# Mutating a nanobody against a Cro/C1-type helix-turn-helix protein

The surface this nanobody covered was mostly helical, with an isoleucine and a tyrosine set among glutamates, lysines and other polar side chains. It belonged to a Cro/C1-type HTH domain-containing protein from Desulfonema limicola.

Target: MVKFNLKKLISEQEFKEKRRISVREISEITGISKTTLSLIANSKGDYKTNSENIEKLCQYFNCTPNDLMTIVPDPPDGGEQREGEKVK

Starting nanobody: QVQLVESGGGLVQAGASLRLSCAASGSLANADNAIWGWYRQAPGKQRELVAAIIVRLGSTNYADSVKGRFTISRDRAKNMVYLQMNSLKPEDTAVYYCNFRLAYRGGAELSWGQGTQVTVSS

The predicted pose of the binder on its target:
């Protein structure tokens, strides 16, 4: 699974710029919808986004994909699959 | 490092136009991976984004409050970024700041100008 470090990157920017930075401001700069940004920010590895949004966020934060994304282990056995039509 | 100097602010009547200029200097000012922005801060409020250019994407984006009235543009040859402000309202009164950001491996490059005051009277 891929976890996004969007909240961490926002917090780092807030520290450097000494101000609060909202998802709305990031949405307005990047053109990524507020809904999409919220899904990325709150994802625990189950949200999928496209490479265009990865590029936009990396350009916004002045970072690499490695700064934005972390590969995490899949859930343990007995975990729920969310890959579409499969429900058990 | 990039140094930024804003100009073009002033006192105008509601409905008027102003053009803000941001002169950039320094070796990185022509970088293709730059993001340019205009922000503003009214008294008692937080600094807010007005407009941005992501150079490598060729995209411009605006705050909802200024869409259709403001236009951000860049003159690459002159290292200038502009904000054309039309149909100005008293609510647009603020100090306007130019912002430069460079997408840079392993770090952040971030520069702000000193700001230029825009005052819109009714």
């Amino acid at each position: 699974m891929v976890k996004f470090n969007l909240k961490k990157l926002i917090s780092e920017q807030e520290f450097k710029e000494k101000r609060r930075i909202s998802v709305r401001e990031i949405s307005e700069i990047t053109g990524i919808s507020k809904t999409t940004l919220s899904l990325i920010a709150n994802s625990k590895g189950d949200y999928k986004t496209n490479s265009e949004n990865i590029e936009k966020l990396c350009q916004y934060f002045n970072c690499t994909p490695n700064d934005l994304m972390t590969i995490v282990p899949d859930p343990p056995d007995g975990g729920e699959q969310r890959e579409g039509e499969k429900v058990k | 490092q990039v140094q930024l100097v804003e100009s073009g602010g002033g006192l105008v009547q509601a409905g008027a136009s102003l053009r803000l200029s941001c002169a950039a200097s320094g070796s990185l000012a022509n970088a293709d991976n730059a993001i340019w922005g205009w922000y503003r801060q009214a008294p008692g409020k937080q600094r807010e984004l007005v407009a941005a250019i992501i150079v490598r994407l060729g995209s411009t984006n605006y705050a909802d409050s200024v869409k259709g009235r403001f236009t951000i543009s860049r003159d690459r040859a002159k290292n200038m970024v502009y904000l054309q402000m039309n149909s100005l309202k008293p609510e647009d009164t603020a100090v306007y700041y130019c912002n430069f950001r460079l997408a840079y491996r392993g770090g952040a490059e971030l520069s702000w100008g000193q700001g230029t005051q825009v005052t819109v009277s009714s």

All structures and outcomes here were computed rather than measured, so real binding may differ. Numbering is sequential along each chain, with no antibody scheme applied.

At the start, the binder's Leu49, Ala52 and Asn61 gathered around target Ile29, while CDR3 reached target Glu17, Tyr60 and Asn62. Each mutant was compared with the parent, meaning the best design up to that point.

## Ile35Leu, Arg56Gln and Gly107His

Combining Ile35Leu (CDR1), Arg56Gln (CDR2) and Gly107His (CDR3) was predicted to weaken binding. In the parent, Ile35 rested on target Tyr60, Arg56 grazed target Gln59, and the Gly107 backbone hydrogen-bonded to target Asn62. The mutant could not be placed reliably, and no single mutation could be blamed.

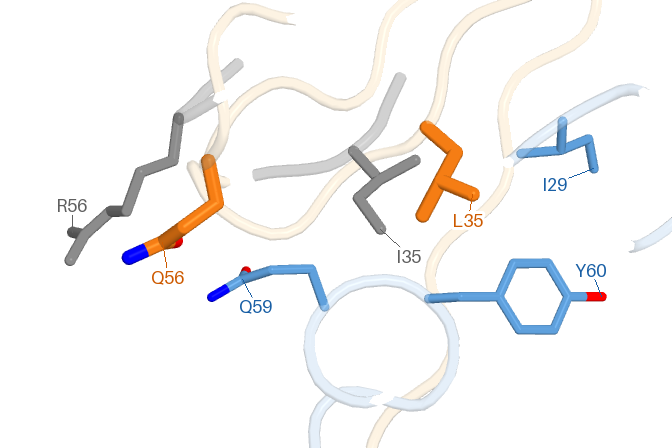
Ile35Leu and Arg56Gln, with old side chains gray, new ones orange, and target Ile29, Gln59 and Tyr60 blue. These views use one predicted model apiece and draw its polar contacts as dashes; the discussion ignores those that don't recur across predictions.

## Asn61Met

Asn61Met in CDR2 scored below the parent. Asn61 had lain against target Ile29 and hydrogen-bonded to its backbone. Methionine cannot donate that bond, a plausible cost, although the mutant's pose was uncertain.

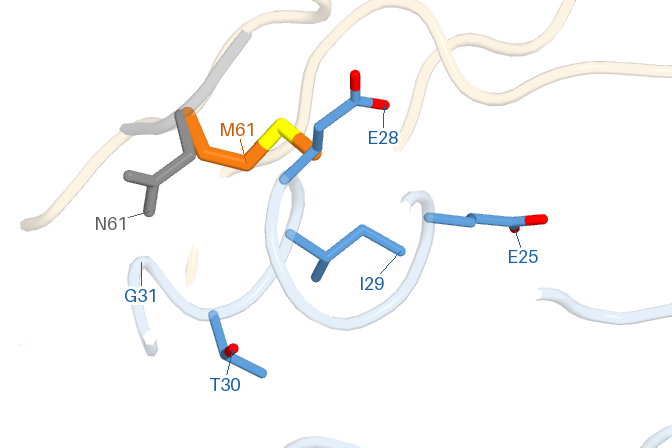
Asn61Met laid onto the parent's pose, near target Glu28, Ile29 and Thr30.

## Asn61Gln

With Asn61Gln, predicted affinity decreased, and no dependable pose emerged. Glutamine keeps the amide but carries it one carbon farther out, suggesting that reach mattered alongside polarity at the backbone of target Ile29.

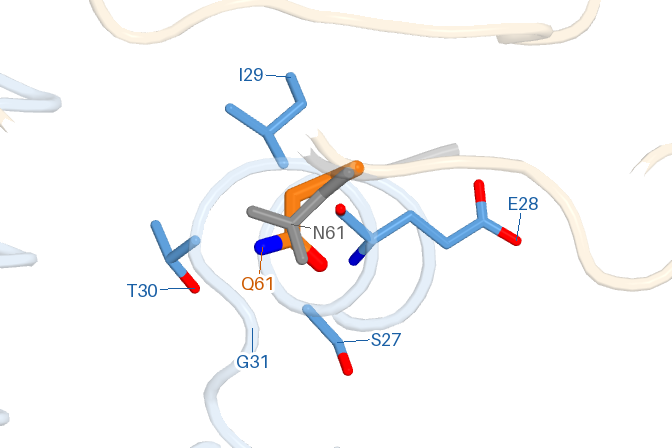
Asn61Gln beside target residues Ser27 through Gly31.

## Ile35Leu, Arg101Ile and Leu102Met

The set of Ile35Leu, Arg101Ile and Leu102Met was computed to be unfavorable. In CDR3, Arg101 had formed a salt bridge with target Glu17 and a hydrogen bond to the target Tyr60 backbone, while Leu102 only brushed target Asn62. An isoleucine side chain can make neither polar interaction. However, the pose was unresolved, and reshaping Ile35 against target Tyr60 may also have mattered.

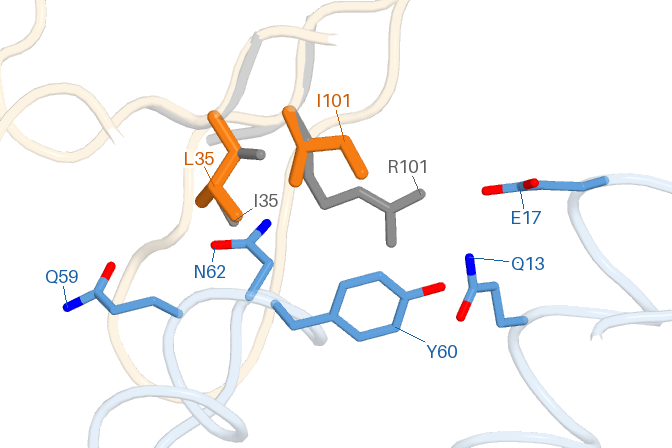
Arg101Ile and Ile35Leu overlaid on the parent's pose, with target Glu17 and Tyr60.

## Ala103Val

Ala103Val in CDR3 was predicted to strengthen binding and was carried forward. Alanine had contacted target Asn62. Valine kept that contact, added a backbone hydrogen bond to it and reached target Phe61, so its extra methyl groups probably filled spare room. Elsewhere, binder Arg56 gained a hydrogen bond to target Gln59, Arg101 a salt bridge with target Glu25, and Arg105 a backbone hydrogen bond to target Lys16.

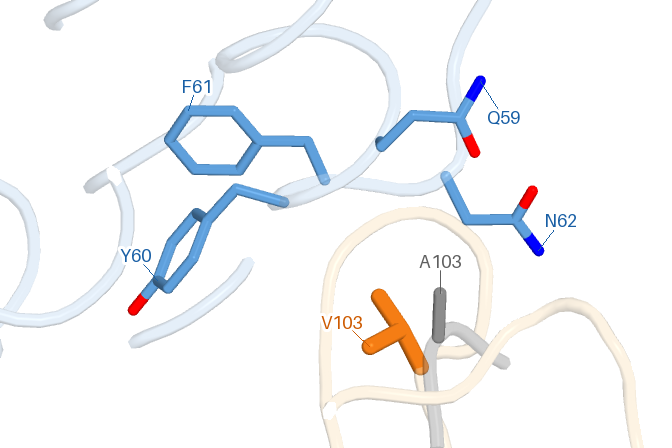
Ala103Val near target Phe61 and Asn62, with the old binder laid onto the new pose.

## Ala31Tyr

Ala31Tyr in CDR1 scored above the parent and replaced it. Neither residue touched the target consistently, so the effect was presumably indirect. Hydrogen bonds appeared from binder Asn33 to target Asn62, and from binder Asn61 and Arg101 to the backbones of target Thr30 and Tyr60, respectively. The recently gained links to target Gln59, Glu25 and Phe61 were lost.

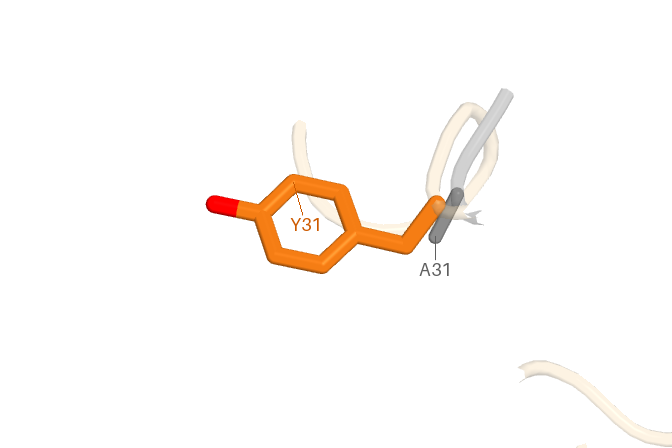
Ala31Tyr, with no target residue close enough to draw.

## Gly107Tyr

Predicted binding was weaker with Gly107Tyr. By now Gly107 only skimmed target Lys16, and tyrosine found no lasting contact. The loop may have given up glycine's backbone freedom for nothing in return.

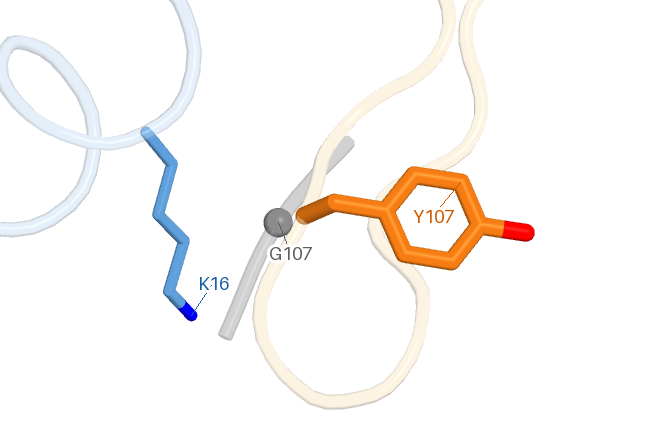
Gly107Tyr shown with target Lys16.

## Ile54Val, Arg101Phe and Gly106Asp

The mutant carrying Ile54Val, Arg101Phe and Gly106Asp scored far below the parent, without a trustworthy pose. Ile54 in CDR2 had leaned on target Gln59, and Gly106 in CDR3 had just reached target Lys16. Phenylalanine could not reproduce Arg101's bonds to target Glu17 and the Tyr60 backbone, a likely contribution that could not be separated from the other changes.

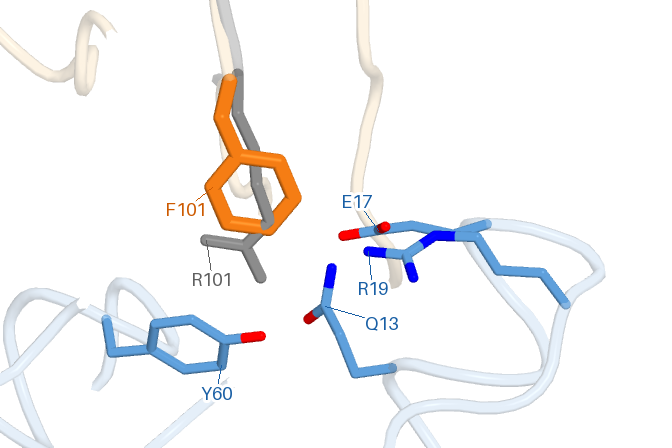
Arg101Phe on the parent's pose, among target Gln13, Glu17, Arg19 and Tyr60.

## Asn33Gly, Arg56Leu and Leu110Lys

Predicted affinity decreased sharply with Asn33Gly, Arg56Leu and Leu110Lys. All three positions had made contact: Asn33 in CDR1 hydrogen-bonded to target Asn62, Arg56 lay against target Gln59, and Leu110 in CDR3 against target Glu17. Glycine removed the bonding amide, and lysine may have been repelled by target Arg19, but with no reliable pose the cause stayed open.

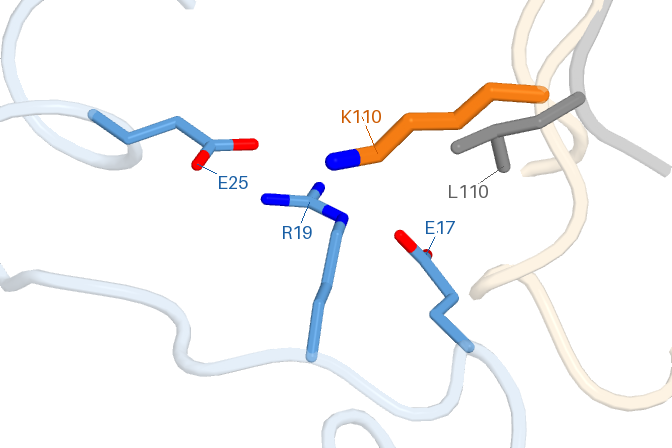
Leu110Lys superposed on the parent's pose, near target Glu17, Arg19 and Glu25.

## Gly107Pro

Gly107Pro was computed to be strongly unfavorable, and the binder's placement became uncertain. Glycine's faint contact with target Lys16 hardly explained this. Proline restricts the backbone and lacks an amide hydrogen, so the result fitted the idea that this loop needed glycine's flexibility.

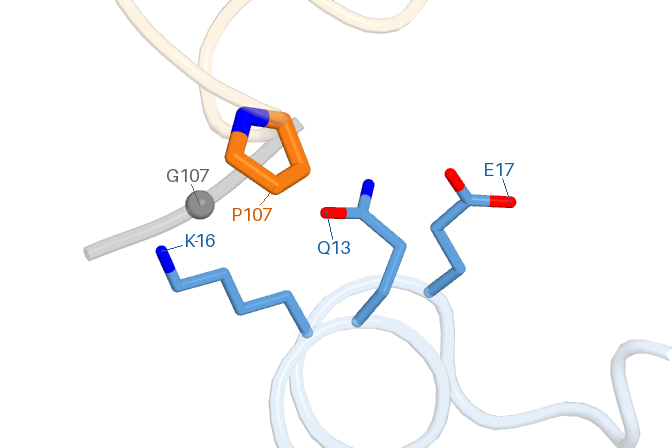
Gly107Pro with target Gln13, Lys16 and Glu17.

## Leu102Ala

Leu102Ala scored about level with the parent and was not kept. Neither side chain held a steady target contact, which may explain the tolerance. Binder Asn61 lost its bond to the target Thr30 backbone at no evident cost.

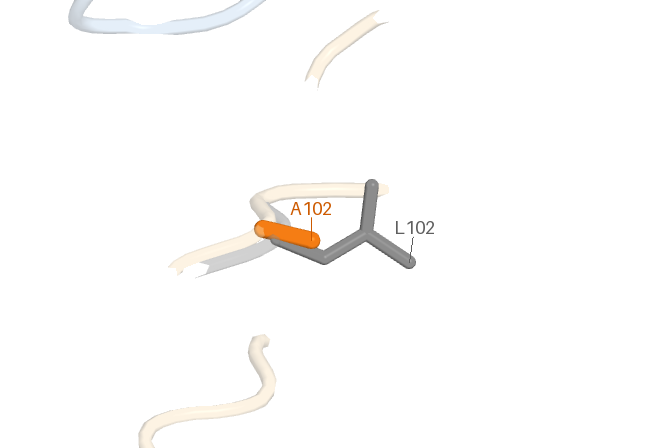
Leu102Ala, with no target residue within drawing range.

## Trp36Tyr, Arg56Lys and Arg105Asp

Together, Trp36Tyr, Arg56Lys and Arg105Asp increased predicted affinity and were adopted. Lysine sat against target Gln59 as arginine had, while positions 36 (CDR1) and 105 (CDR3) made no persistent contact before or after. Binder Ile54 gained packing against target Lys56. Binder Asn61 traded its bonds to the target Ile29 and Thr30 backbones for one to the Glu28 backbone, and met target Gly31. The interface seemed to resettle, with no one mutation clearly responsible.

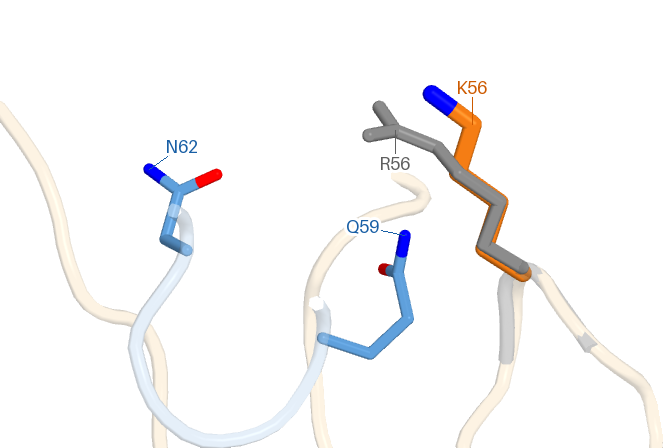
Arg56Lys alongside target Gln59 and Asn62.

## Ala34Gly, Tyr104Ile and Leu110Gln

Predicted binding was stronger with Ala34Gly, Tyr104Ile and Leu110Gln, and this mutant became the parent. Ala34 in CDR1 had lacked stable contact; in CDR3, Tyr104 had grazed target Lys16 and Asn62, and Leu110 had rested on target Arg19. None of the replacements engaged the target steadily. Instead, binder Leu102 settled against target Asn62, the Gly107 backbone hydrogen-bonded to target Gln13, and Arg101 let go of target Tyr60. A rearranged CDR3 may have produced the gain.

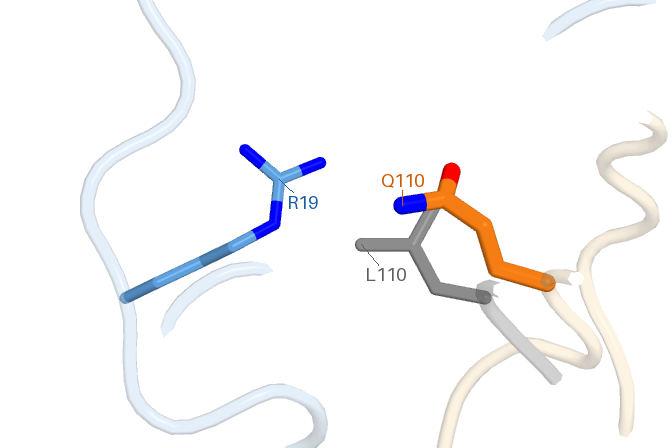
Leu110Gln shown with target Arg19.

## Lys56Arg

Reverting the binder with Lys56Arg left predicted binding essentially unchanged, so lysine stayed. Both long, positive side chains lay against target Gln59, suggesting that Arg56Lys had contributed little to the earlier triple mutant.

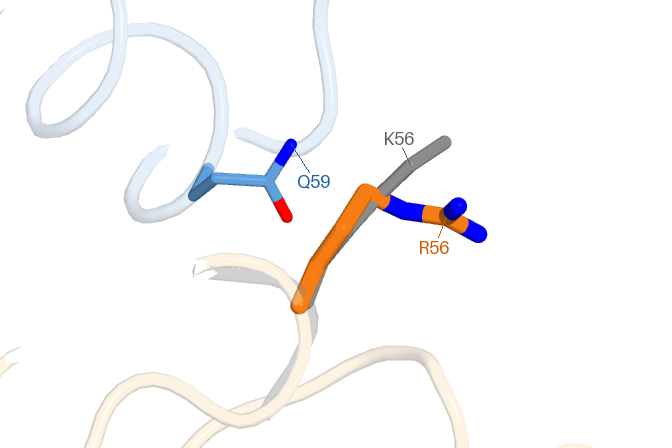
Binder Lys56Arg beside target Gln59.

## Leu57Gly

Leu57Gly in CDR2 was predicted to weaken binding greatly. Leucine had spanned target Glu55, Lys56 and Gln59, probably covering the carbon portions of these polar helix residues, whereas glycine scarcely reached Gln59. Binder Ile54 also shifted from target Lys56 to target Ile29 and Tyr60, binder Lys56 left target Gln59, and binder Asn33 exchanged its hydrogen bond to target Asn62 for simple packing.

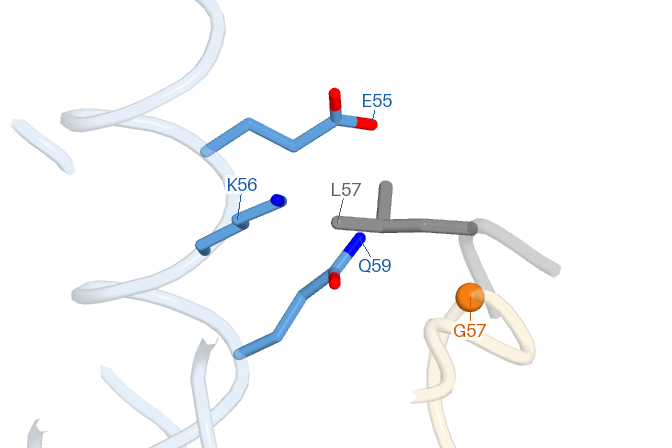
Leu57Gly facing target Glu55, Lys56 and Gln59.

## Ile35Ser, Ala52Ser and Arg101Lys

The combination of Ile35Ser, Ala52Ser and Arg101Lys scored far below the parent and gave no convincing pose. Ile35 had covered target Ile29 and Tyr60, with Ala52 in CDR2 also against that isoleucine. Polar serines probably suited this hydrophobic patch poorly. Lysine kept Arg101's charge but perhaps not its fit to target Glu17.

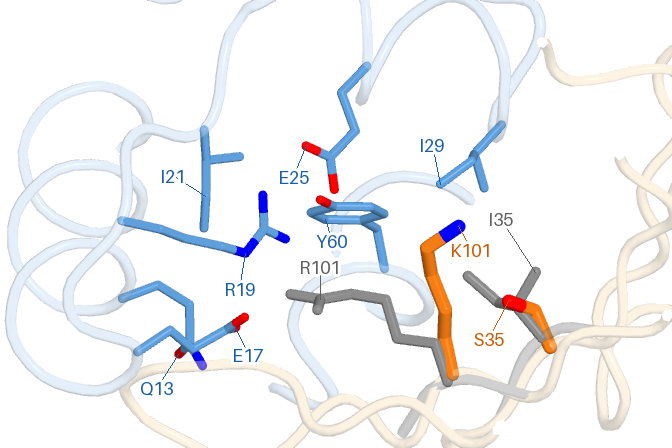
Arg101Lys and Ile35Ser on the parent's pose, with target Glu17, Ile29 and Tyr60.

## Arg101His

On its own, Arg101His decreased predicted affinity. The salt bridge with target Glu17 became a hydrogen bond from the shorter, mostly neutral histidine. The charge pair was apparently worth more than any repulsion between arginine and nearby target Arg19.

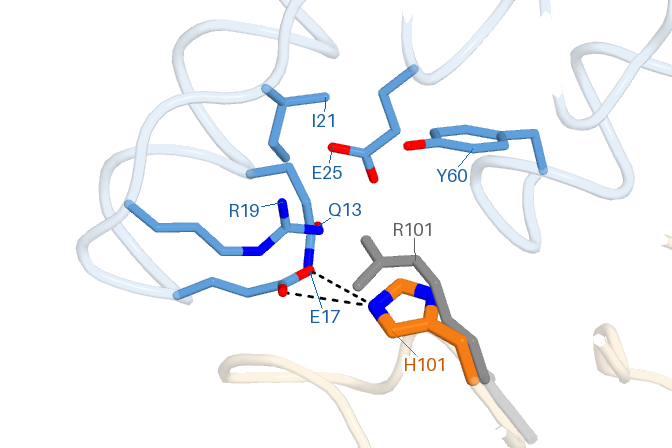
Arg101His among target Glu17, Arg19, Glu25 and Tyr60.

## Leu57Arg

Predicted binding was much weaker with Leu57Arg, and no pose could be trusted. Arginine might have paired with target Glu55, but it also brought bulk and positive charge toward target Lys56. Alongside the glycine result, this suggested a site suited to a medium-sized hydrophobic side chain.

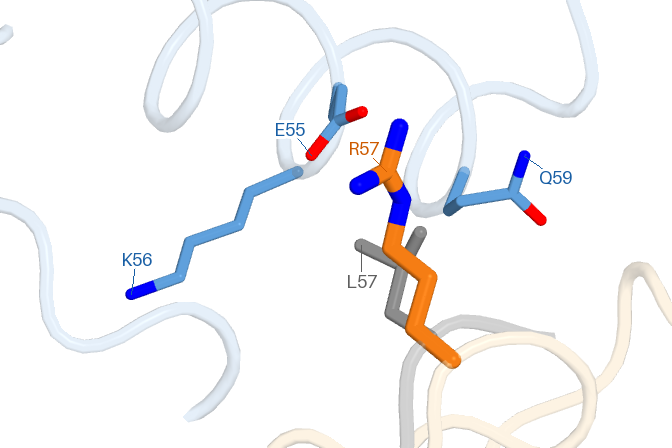
Leu57Arg laid onto the parent's pose, by target Glu55, Lys56 and Gln59.

## The final design and what this target wants

The best design carried Ala31Tyr, Ala34Gly, Trp36Tyr, Arg56Lys, Ala103Val, Tyr104Ile, Arg105Asp and Leu110Gln. It scored far above the start, with a confidently predicted interface.

Final nanobody: QVQLVESGGGLVQAGASLRLSCAASGSLANYDNGIYGWYRQAPGKQRELVAAIIVKLGSTNYADSVKGRFTISRDRAKNMVYLQMNSLKPEDTAVYYCNFRLVIDGGAEQSWGQGTQVTVSS

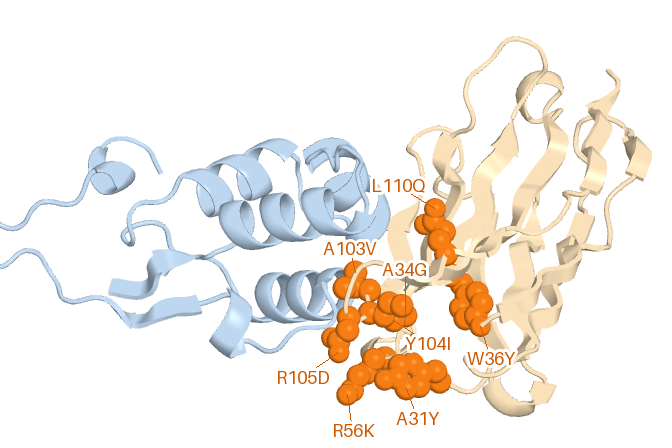
The final complex, with the target pale blue, the binder pale orange and mutated side chains as orange spheres.

Judged from single mutations, the predictions favored a binder with hydrophobic Leu57 against target Glu55, Lys56 and Gln59, positive Arg101 opposite target Glu17, and branched Val103 by target Phe61 and Asn62. They also favored the short amide of Asn61 along the target backbone, flexible Gly107 in CDR3, and Tyr31, apparently for indirect reasons.

Nonpolar binder Ile35, Leu49 and Ala52 covered the patch around target Ile29 throughout the comparison of start and finish, although none was mutated alone. Binder position 56 accepted lysine or arginine, and 102 accepted alanine before it settled onto the target. The predictions argued against stripping or charging Leu57, lengthening Asn61, neutralizing Arg101, and putting bulky or rigid residues in place of Gly107.